Q: A phenylalanine on a strand of the target, a DUF2917 domain-containing protein from Roseateles, lies against the CDR1 and CDR3 loops of a designed nanobody.

The target sequence is: MDSTITRTEITALPGSQRQQLELPASAASQLLKLRPGQRLLVQVSQGCLWLTRDGHLDDIFLPRGAQLQLQQAGNYRLGAFGPADAAVITSAL

The starting binder is: QVQLVESGGGLVQAGGSLRLSCAASGSTFTYYHMGWYRQAPGKQREVVATSRLSGRTAYADSVKGRFTISRDNDKNTVDLQMNNLKPEDTADYYCRAIRAVGDDDLETYWGQGTQVTVSS

Predicted complex (target, then binder):
Amino acid sequence: MDSTITRTEITALPGSQRQQLELPASAASQLLKLRPGQRLLVQVSQGCLWLTRDGHLDDIFLPRGAQLQLQQAGNYRLGAFGPADAAVITSAL
Amino acid sequence: QVQLVESGGGLVQAGGSLRLSCAASGSTFTYYHMGWYRQAPGKQREVVATSRLSGRTAYADSVKGRFTISRDNDKNTVDLQMNNLKPEDTADYYCRAIRAVGDDDLETYWGQGTQVTVSS
Repeated sequence: MDSTITRTEITALPGSQRQQLELPASAASQLLKLRPGQRLLVQVSQGCLWLTRDGHLDDIFLPRGAQLQLQQAGNYRLGAFGPADAAVITSAL
Repeated sequence: QVQLVESGGGLVQAGGSLRLSCAASGSTFTYYHMGWYRQAPGKQREVVATSRLSGRTAYADSVKGRFTISRDNDKNTVDLQMNNLKPEDTADYYCRAIRAVGDDDLETYWGQGTQVTVSS
């Protein structure tokens, strides 16, 4: 599990709120903190997503159009995988 | 199309060592996120070690200090040196490769596996 040298912290929003996160290929990964009891749907809208969870070794890679439900509290790091910029939409569940 | 072939598994006594090798055909490993995984009978497959595109490596806590992942781009192999083996390391070991394709897709490849048995 690797972190970049620059981080932007993004806290999951309550309720049904949607957020779009831009993940430039040249930028550091972004930190997303998920609190106990929160659940998020992460949908890849552009590029490919590299996603890690602090304390867990198994990195997740998702192509455009894929989605992932996050249900366990923790710190997640999101970045582009490959040469193209990525973007994701996060939705509170 | 990439094909991954693992080798080097076998039966070894506790405290012993084995070196697993994953060889690729059809493409080079230099553009892949590589990992070694294992699956014991009746358990889910788990990550053991990874070799990222950046050159960084990472290890499961249960194997840190005992296992070393290494890449050889000239031989197009990714190896797992396993030292001080324990019976709980008994499993099928699999190599996995992932790369981005184009702007927005992925290719994922798994090897067929190599069996490691550690006797007490």

How do they meet?

A: All structures and binding effects here come from a prediction model, not from experiments. Numbering is sequential along each chain, with no antibody scheme. That phenylalanine, Phe61, and the target's Phe81 touch the binder's His33, Ile98 and Leu106. Binder Arg52 and Asp104 form salt bridges with target Asp59 and Arg64, respectively. Each step edits the running best binder.

Q: What comes of histidine 33 to leucine and glycine 102 to serine? His33 rests on both target phenylalanines, while Gly102 grazes target Pro83.

A: The pair is predicted to be severely damaging, so the starting design stays. No reliable binding arrangement emerges to show which edit matters.

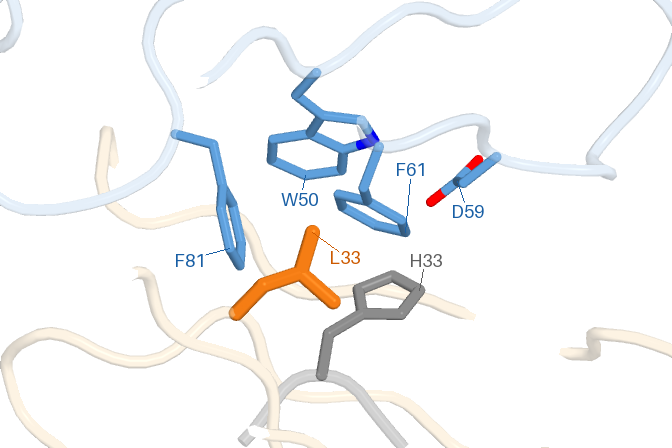
Histidine 33 to leucine near target Phe61 and Phe81, with the old side chain gray, the new one orange and target residues blue. In every panel, a dashed line is a polar contact in that particular model; some don't hold up in repeat predictions, and the text doesn't count them.

Q: And arginine 99 to valine with aspartate 103 to valine? In CDR3, Arg99 brushes target Phe81 and Asp103 lies against target Ala84.

A: They are expected to enhance affinity, and both enter the running best. The valines keep those contacts, and binder Tyr31 now meets target Gly82 and Pro83. Uncharged side chains may suit this largely nonpolar loop, though neither edit can be credited alone.

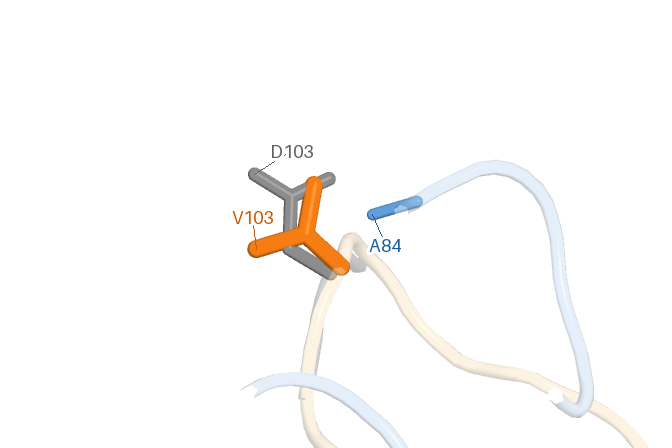
Aspartate 103 to valine beside target Ala84.

Q: What about tyrosine 31 to valine, histidine 33 to asparagine and leucine 106 to tyrosine? On the target, Tyr31 touches Gly82 and Pro83, His33 touches Phe61, and Leu106 nestles among Cys48, Phe61, Leu62 and Pro63.

A: Predicted affinity is far lower, and the edits are dropped. The binder cannot be placed with confidence. Tyrosine might be too bulky for the space around position 106, but any of these edits could be responsible.

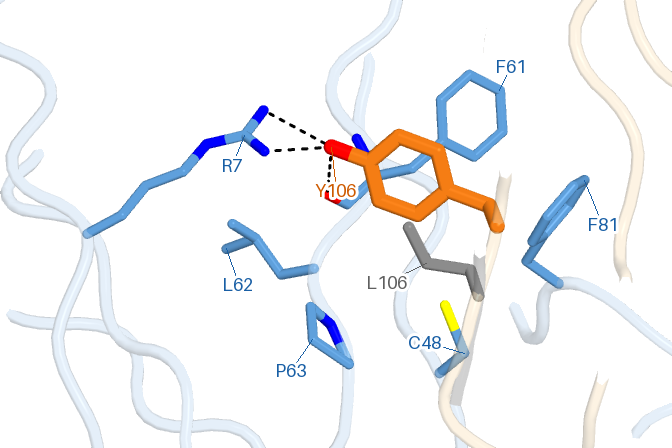
Leucine 106 to tyrosine among target Cys48, Phe61, Leu62 and Pro63.

Q: How about arginine 52 to phenylalanine and leucine 106 to glycine? Arg52, in CDR2, leans on target Trp50 and pairs with Asp59; Leu106 covers the patch around target Phe61.

A: This scores far below the running best. The binder docks differently, with Phe52 against target Trp50, Phe61 and Phe81, and Gly106 without a lasting contact. The aromatic packing apparently cannot replace a salt bridge and the leucine's hydrophobic surface.

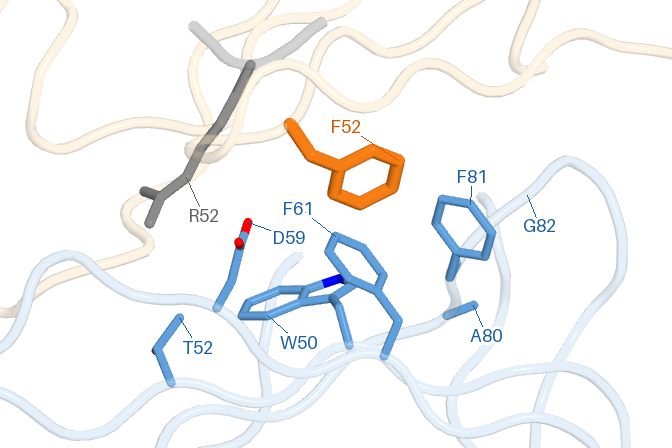
Arginine 52 to phenylalanine near target Trp50, Asp59, Phe61 and Phe81.

Q: Consider valine 99 to alanine, alanine 100 to leucine and aspartate 104 to tyrosine. Val99 skims target Phe81 and Ala100 sits against it. Asp104 touches target Gly47 and holds Arg64 by a salt bridge and a backbone hydrogen bond. What follows?

A: The design is predicted to bind much more weakly, with no dependable placement. Losing the charge pair or crowding target Phe81 might explain it.

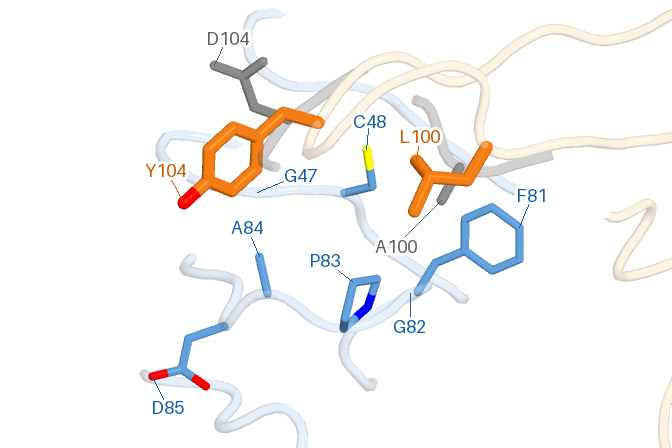
Aspartate 104 to tyrosine and alanine 100 to leucine near target Gly47, Cys48 and Phe81.

Q: What of histidine 33 to isoleucine, alanine 100 to valine and valine 103 to glutamine? They contact target Phe61, Phe81 and Ala84, respectively.

A: They are expected to reduce affinity and are not kept. Those contacts persist, while Ile33 adds target Phe81 and Val100 adds Gly82. The contacts do not explain the decline; touching more need not mean fitting better.

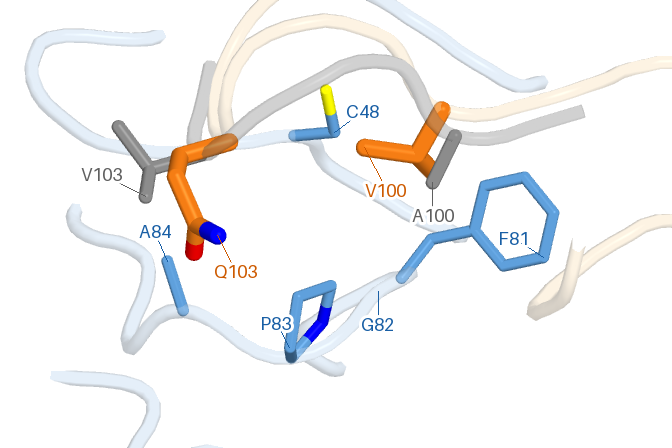
Alanine 100 to valine and valine 103 to glutamine along target Phe81, Gly82 and Ala84.

Q: And tyrosine 31 to phenylalanine with histidine 33 to leucine? These CDR1 residues cover target Gly82, Pro83 and Phe61.

A: Predicted affinity is much lower, and no trustworthy complex results. Leu33 has now appeared in two such designs, which casts suspicion on it without isolating it.

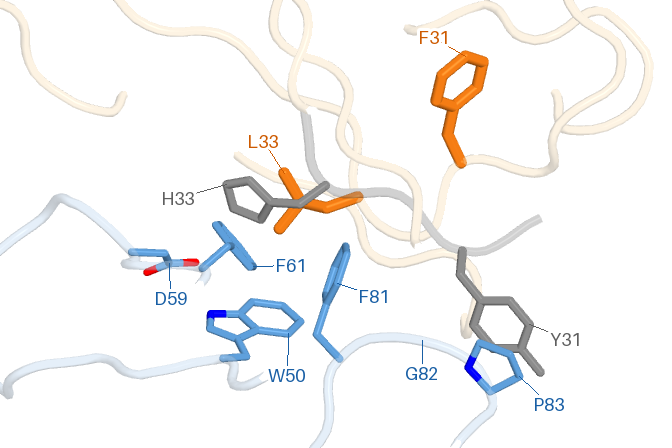
Histidine 33 to leucine and tyrosine 31 to phenylalanine near target Phe61, Gly82 and Pro83.

Q: What happens with tyrosine 32 to serine and glycine 102 to asparagine? They only graze target Phe81 and Pro83, respectively.

A: The pair is predicted to be tolerated, scoring about level, and the running best is unchanged. Ser32 still brushes target Phe81, and Asn102 brushes Cys48. Binder His33 gains target Phe81, binder Leu53 meets Trp50, and Arg52 hydrogen-bonds to the backbone of target His56, while Asp104 leaves Gly47. These small rearrangements may offset one another.

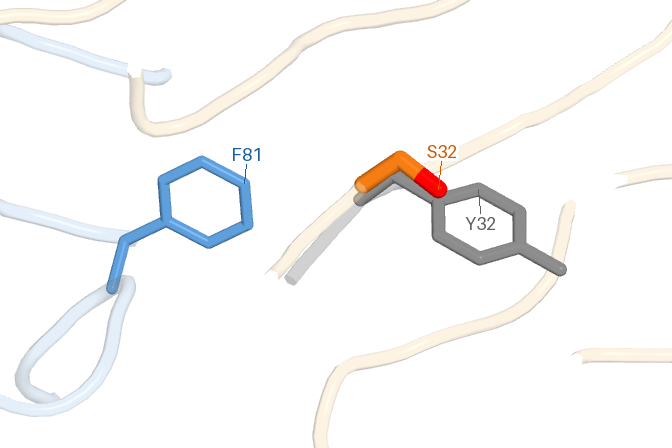
Tyrosine 32 to serine beside target Phe81.

Q: How do histidine 33 to tyrosine, glutamate 107 to lysine and threonine 108 to asparagine fare? His33 touches target Phe61; the two CDR3 residues have no consistent partner.

A: The step is predicted to be advantageous, and all three edits join the running best. Tyr33 stays on Phe61, while Lys107 and Asn108 make no stable target contact. Binder Tyr32 settles onto target Phe81 and takes over Gly82 and Pro83 from Tyr31. A larger aromatic ring plausibly suits Phe61, although its effect is not separated from the others.

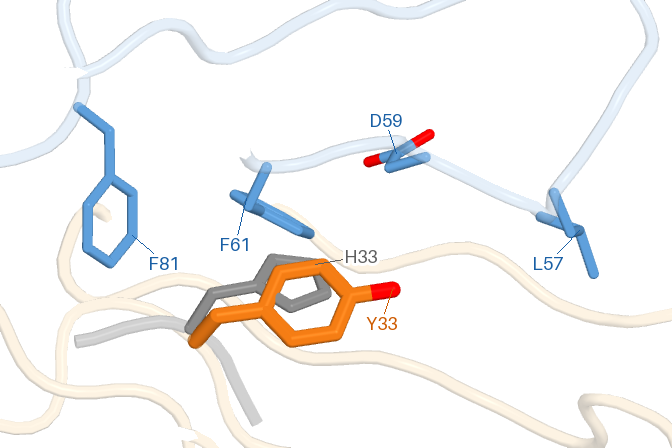
Histidine 33 to tyrosine near target Leu57, Asp59, Phe61 and Phe81.

Q: What about serine 54 to glycine and isoleucine 98 to methionine? Ser54, in CDR2, has no regular contact, and Ile98 touches both target phenylalanines.

A: This scores below the running best. Met98 keeps both partners and Gly54 gains none, so the contacts offer no explanation.

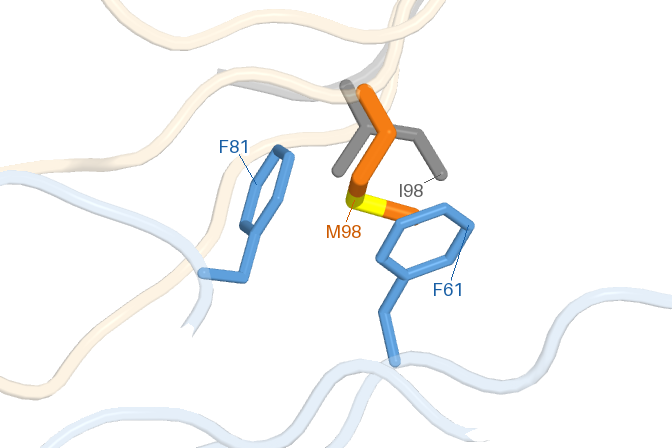
Isoleucine 98 to methionine against target Phe61 and Phe81.

Q: And tyrosine 32 to methionine, isoleucine 98 to leucine and lysine 107 to aspartate? Tyr32 spans target Phe81 through Pro83, Ile98 bridges the phenylalanines, and Lys107 has no steady partner.

A: The combination is expected to reduce affinity sharply. Met32 retains only Phe81, Leu98 retains only Phe61, and Asp107 remains unengaged. Thinner coverage of the target's Phe81 loop is a likely cause.

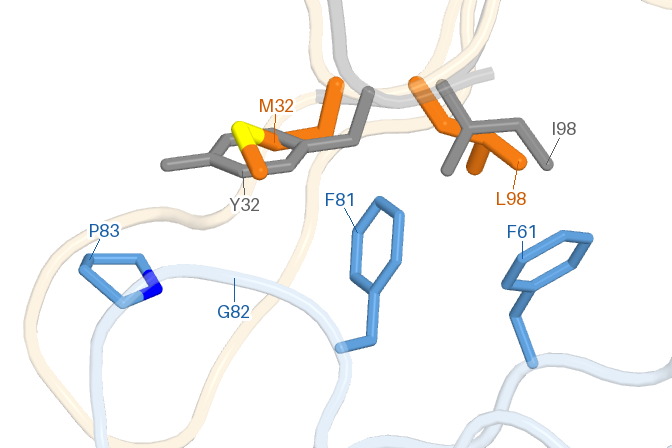
Tyrosine 32 to methionine and isoleucine 98 to leucine near target Phe61, Phe81, Gly82 and Pro83.

Q: Suppose threonine 30 to arginine accompanies serine 54 to glycine and isoleucine 98 to methionine? Of these, only Ile98 consistently touches the target, at the phenylalanines.

A: Predicted affinity is essentially unchanged, and the running best stays. Met98 keeps its partners as the binder shifts: Tyr31 reclaims target Gly82 and Pro83, Tyr33 gains Phe81, and Tyr32 loses that loop. CDR1's Arg30 has no lasting contact, so its apparent compensation for the other two edits may be indirect.

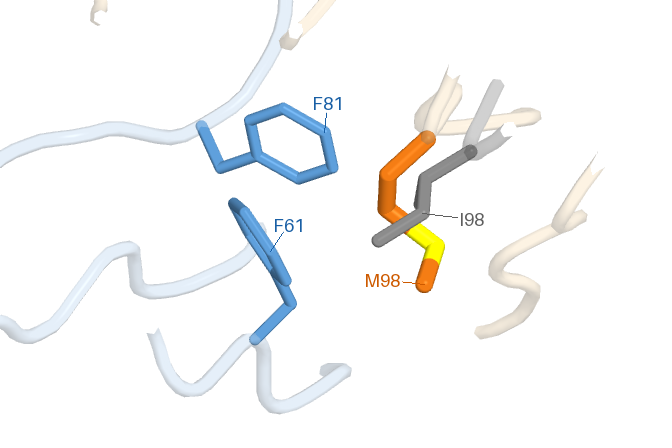
Isoleucine 98 to methionine beside target Phe61 and Phe81.

Q: What if isoleucine 98 to methionine, at the phenylalanines, comes with asparagine 108 to threonine, which restores a starting residue with no firm contact?

A: The design is predicted to bind more weakly. Both positions keep their contact pattern, leaving the cause unclear.

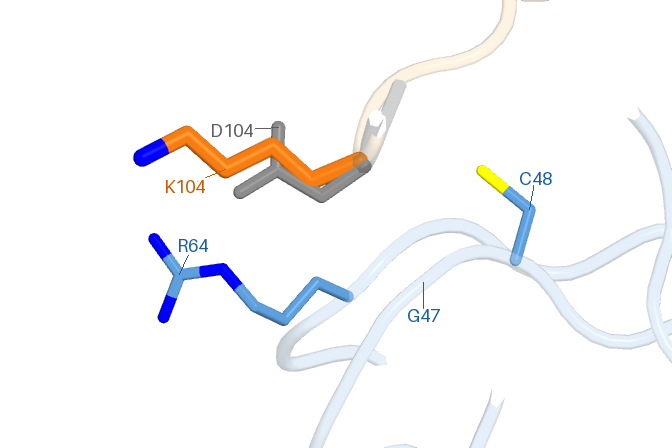
For the next question, aspartate 104 to lysine near target Gly47, Cys48 and Arg64.

A correction to the order: the step below precedes the isoleucine 98 and asparagine 108 pair.

Q: What comes of arginine 52 to asparagine, tyrosine 59 to lysine and aspartate 104 to lysine? Arg52 and Asp104 make the salt bridges, and binder Tyr59 skims target Leu57.

A: This is predicted to be highly damaging, with no credible docking. Both charge pairs are removed, and Lys104 would presumably repel target Arg64.

Q: Returning to isoleucine 98 to methionine with asparagine 108 to threonine, is either carried forward?

A: Neither is, since the pair scores below the running best. Met98 still touches target Phe61 and Phe81, and Thr108 finds no stable partner.

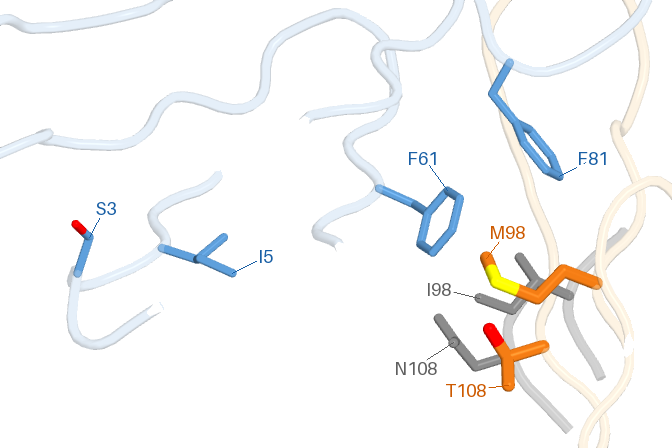
Isoleucine 98 to methionine and asparagine 108 to threonine with target Ser3, Ile5, Phe61 and Phe81.

Q: And threonine 30 to arginine with isoleucine 98 to methionine? Thr30 has no steady contact, and Ile98 lies on the phenylalanines.

A: Predicted affinity is lower, though contacts at both positions are unchanged. Flexible methionine may fit less snugly than branched isoleucine. It is never tried alone, and it draws level only with both Arg30 and Gly54, where the binder shifts.

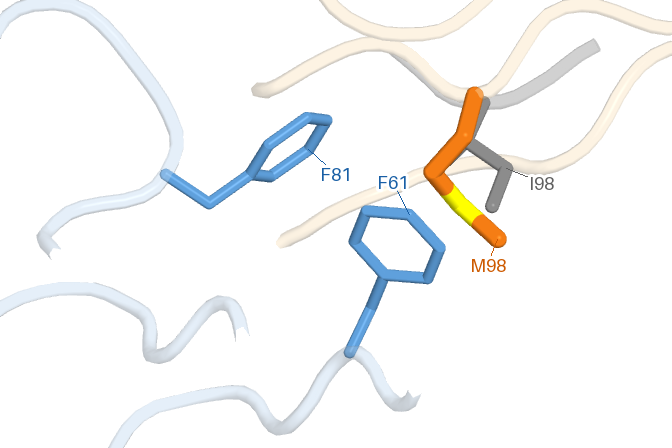
Isoleucine 98 to methionine facing target Phe61 and Phe81.

Q: What about aspartate 104 to glutamine and leucine 106 to proline? Asp104 grips target Arg64, and Leu106 touches target Cys48, Phe61, Leu62, Pro63 and Phe81.

A: The pair scores far below the running best. Gln104 merely brushes Cys48, Pro63 and Arg64, Pro106 loses Leu62, and Tyr32 loses Pro83. Binder Tyr37 and Arg96 gain a hydrogen bond and a salt bridge, respectively, to target Asp58, apparently too little to replace the hold on Arg64.

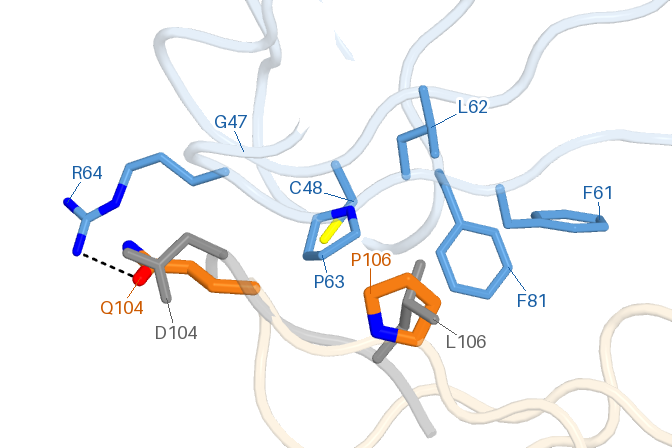
Leucine 106 to proline and aspartate 104 to glutamine near target Cys48, Phe61, Leu62 and Arg64.

Q: How about arginine 52 to histidine, valine 99 to phenylalanine and aspartate 104 to glutamine? Arg52 and Asp104 pair with target Asp59 and Arg64, while Val99 grazes Phe81.

A: The design is predicted to bind far more weakly. His52 keeps target Trp50, Phe99 still grazes Phe81, and Gln104 hydrogen-bonds to Arg64, backbone link included. Both original salt bridges vanish, probably outweighing a new one between binder Arg56 and target Asp59.

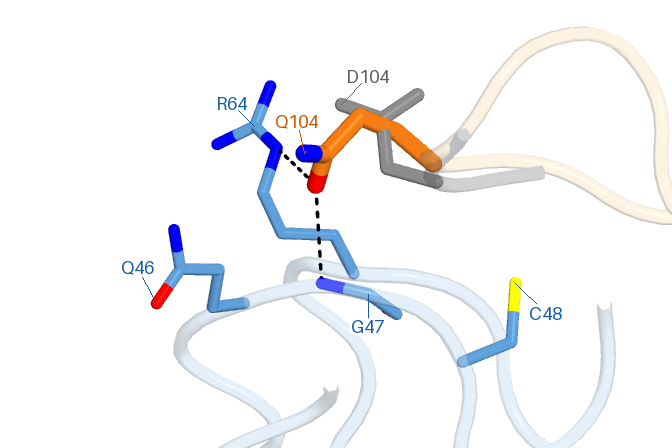
Aspartate 104 to glutamine near target Gly47 and Arg64.

Q: And isoleucine 98 to leucine, aspartate 104 to tryptophan and lysine 107 to glycine? Ile98 meets the phenylalanines, Asp104 meets target Gly47 and Arg64, and Lys107 has no fixed partner.

A: These are expected to reduce affinity greatly, and the binder's position is uncertain. Bulky tryptophan cannot form the salt bridge, which may contribute.

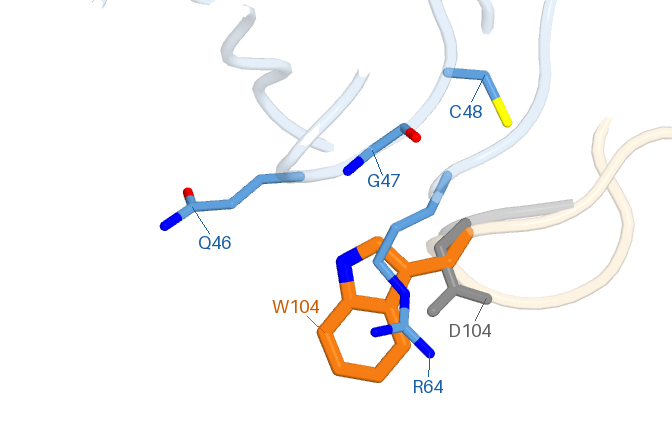
Aspartate 104 to tryptophan near target Gln46, Gly47 and Arg64.

Q: What of tyrosine 32 to glutamate and aspartate 104 to serine? Tyr32 lies along target Phe81, Gly82 and Pro83, and Asp104 against Gly47 and Arg64.

A: The step is predicted to be damaging, though less so than the others that replace Asp104. Glu32 loses Pro83. Ser104 keeps its packing and backbone bond with Arg64 but loses Gly47 and the salt bridge, suggesting that a small residue preserves only part of the interaction.

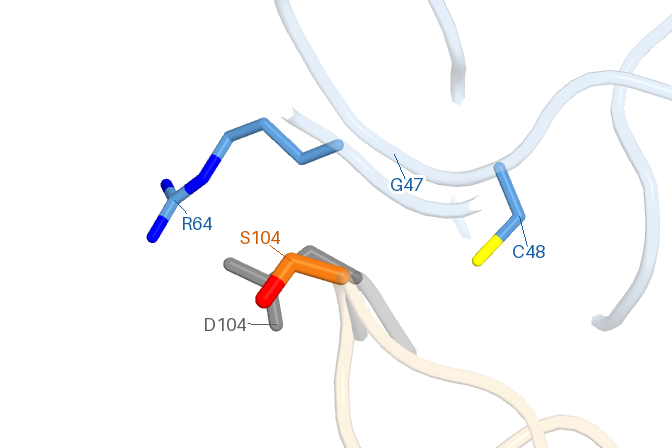
Aspartate 104 to serine near target Gly47, Cys48 and Arg64.

Q: Which design comes out best overall?

A: The one carrying Tyr33, Val99, Val103, Lys107 and Asn108 scores far above the start, with moderate confidence in its predicted interface.

Its sequence is: QVQLVESGGGLVQAGGSLRLSCAASGSTFTYYYMGWYRQAPGKQREVVATSRLSGRTAYADSVKGRFTISRDNDKNTVDLQMNNLKPEDTADYYCRAIVAVGVDDLKNYWGQGTQVTVSS

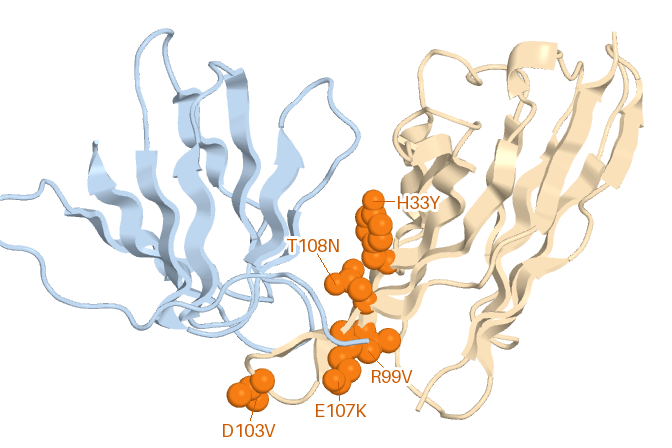
The final complex, with the target pale blue, the binder pale orange and side chains that differ from the start as orange spheres.

Q: What does this target want from a binder?

A: The predictions favor hydrophobic cover for target Phe61 and Phe81: an aromatic ring at binder position 33, branched Ile98, small Ala100, and Leu106 reaching toward target Cys48 and Pro63. A CDR1 tyrosine and Val103 line the target loop from Phe81 to Ala84. Around this core, they favor positive Arg52 against target Asp59, and negative Asp104 holding target Arg64 through both side chain and backbone.

Because the edits come in groups, single-residue preferences remain inferences. Still, the predictions argue against removing either salt bridge, replacing Leu106, swapping Ile98 for leucine or methionine, or putting leucine, isoleucine or asparagine at position 33.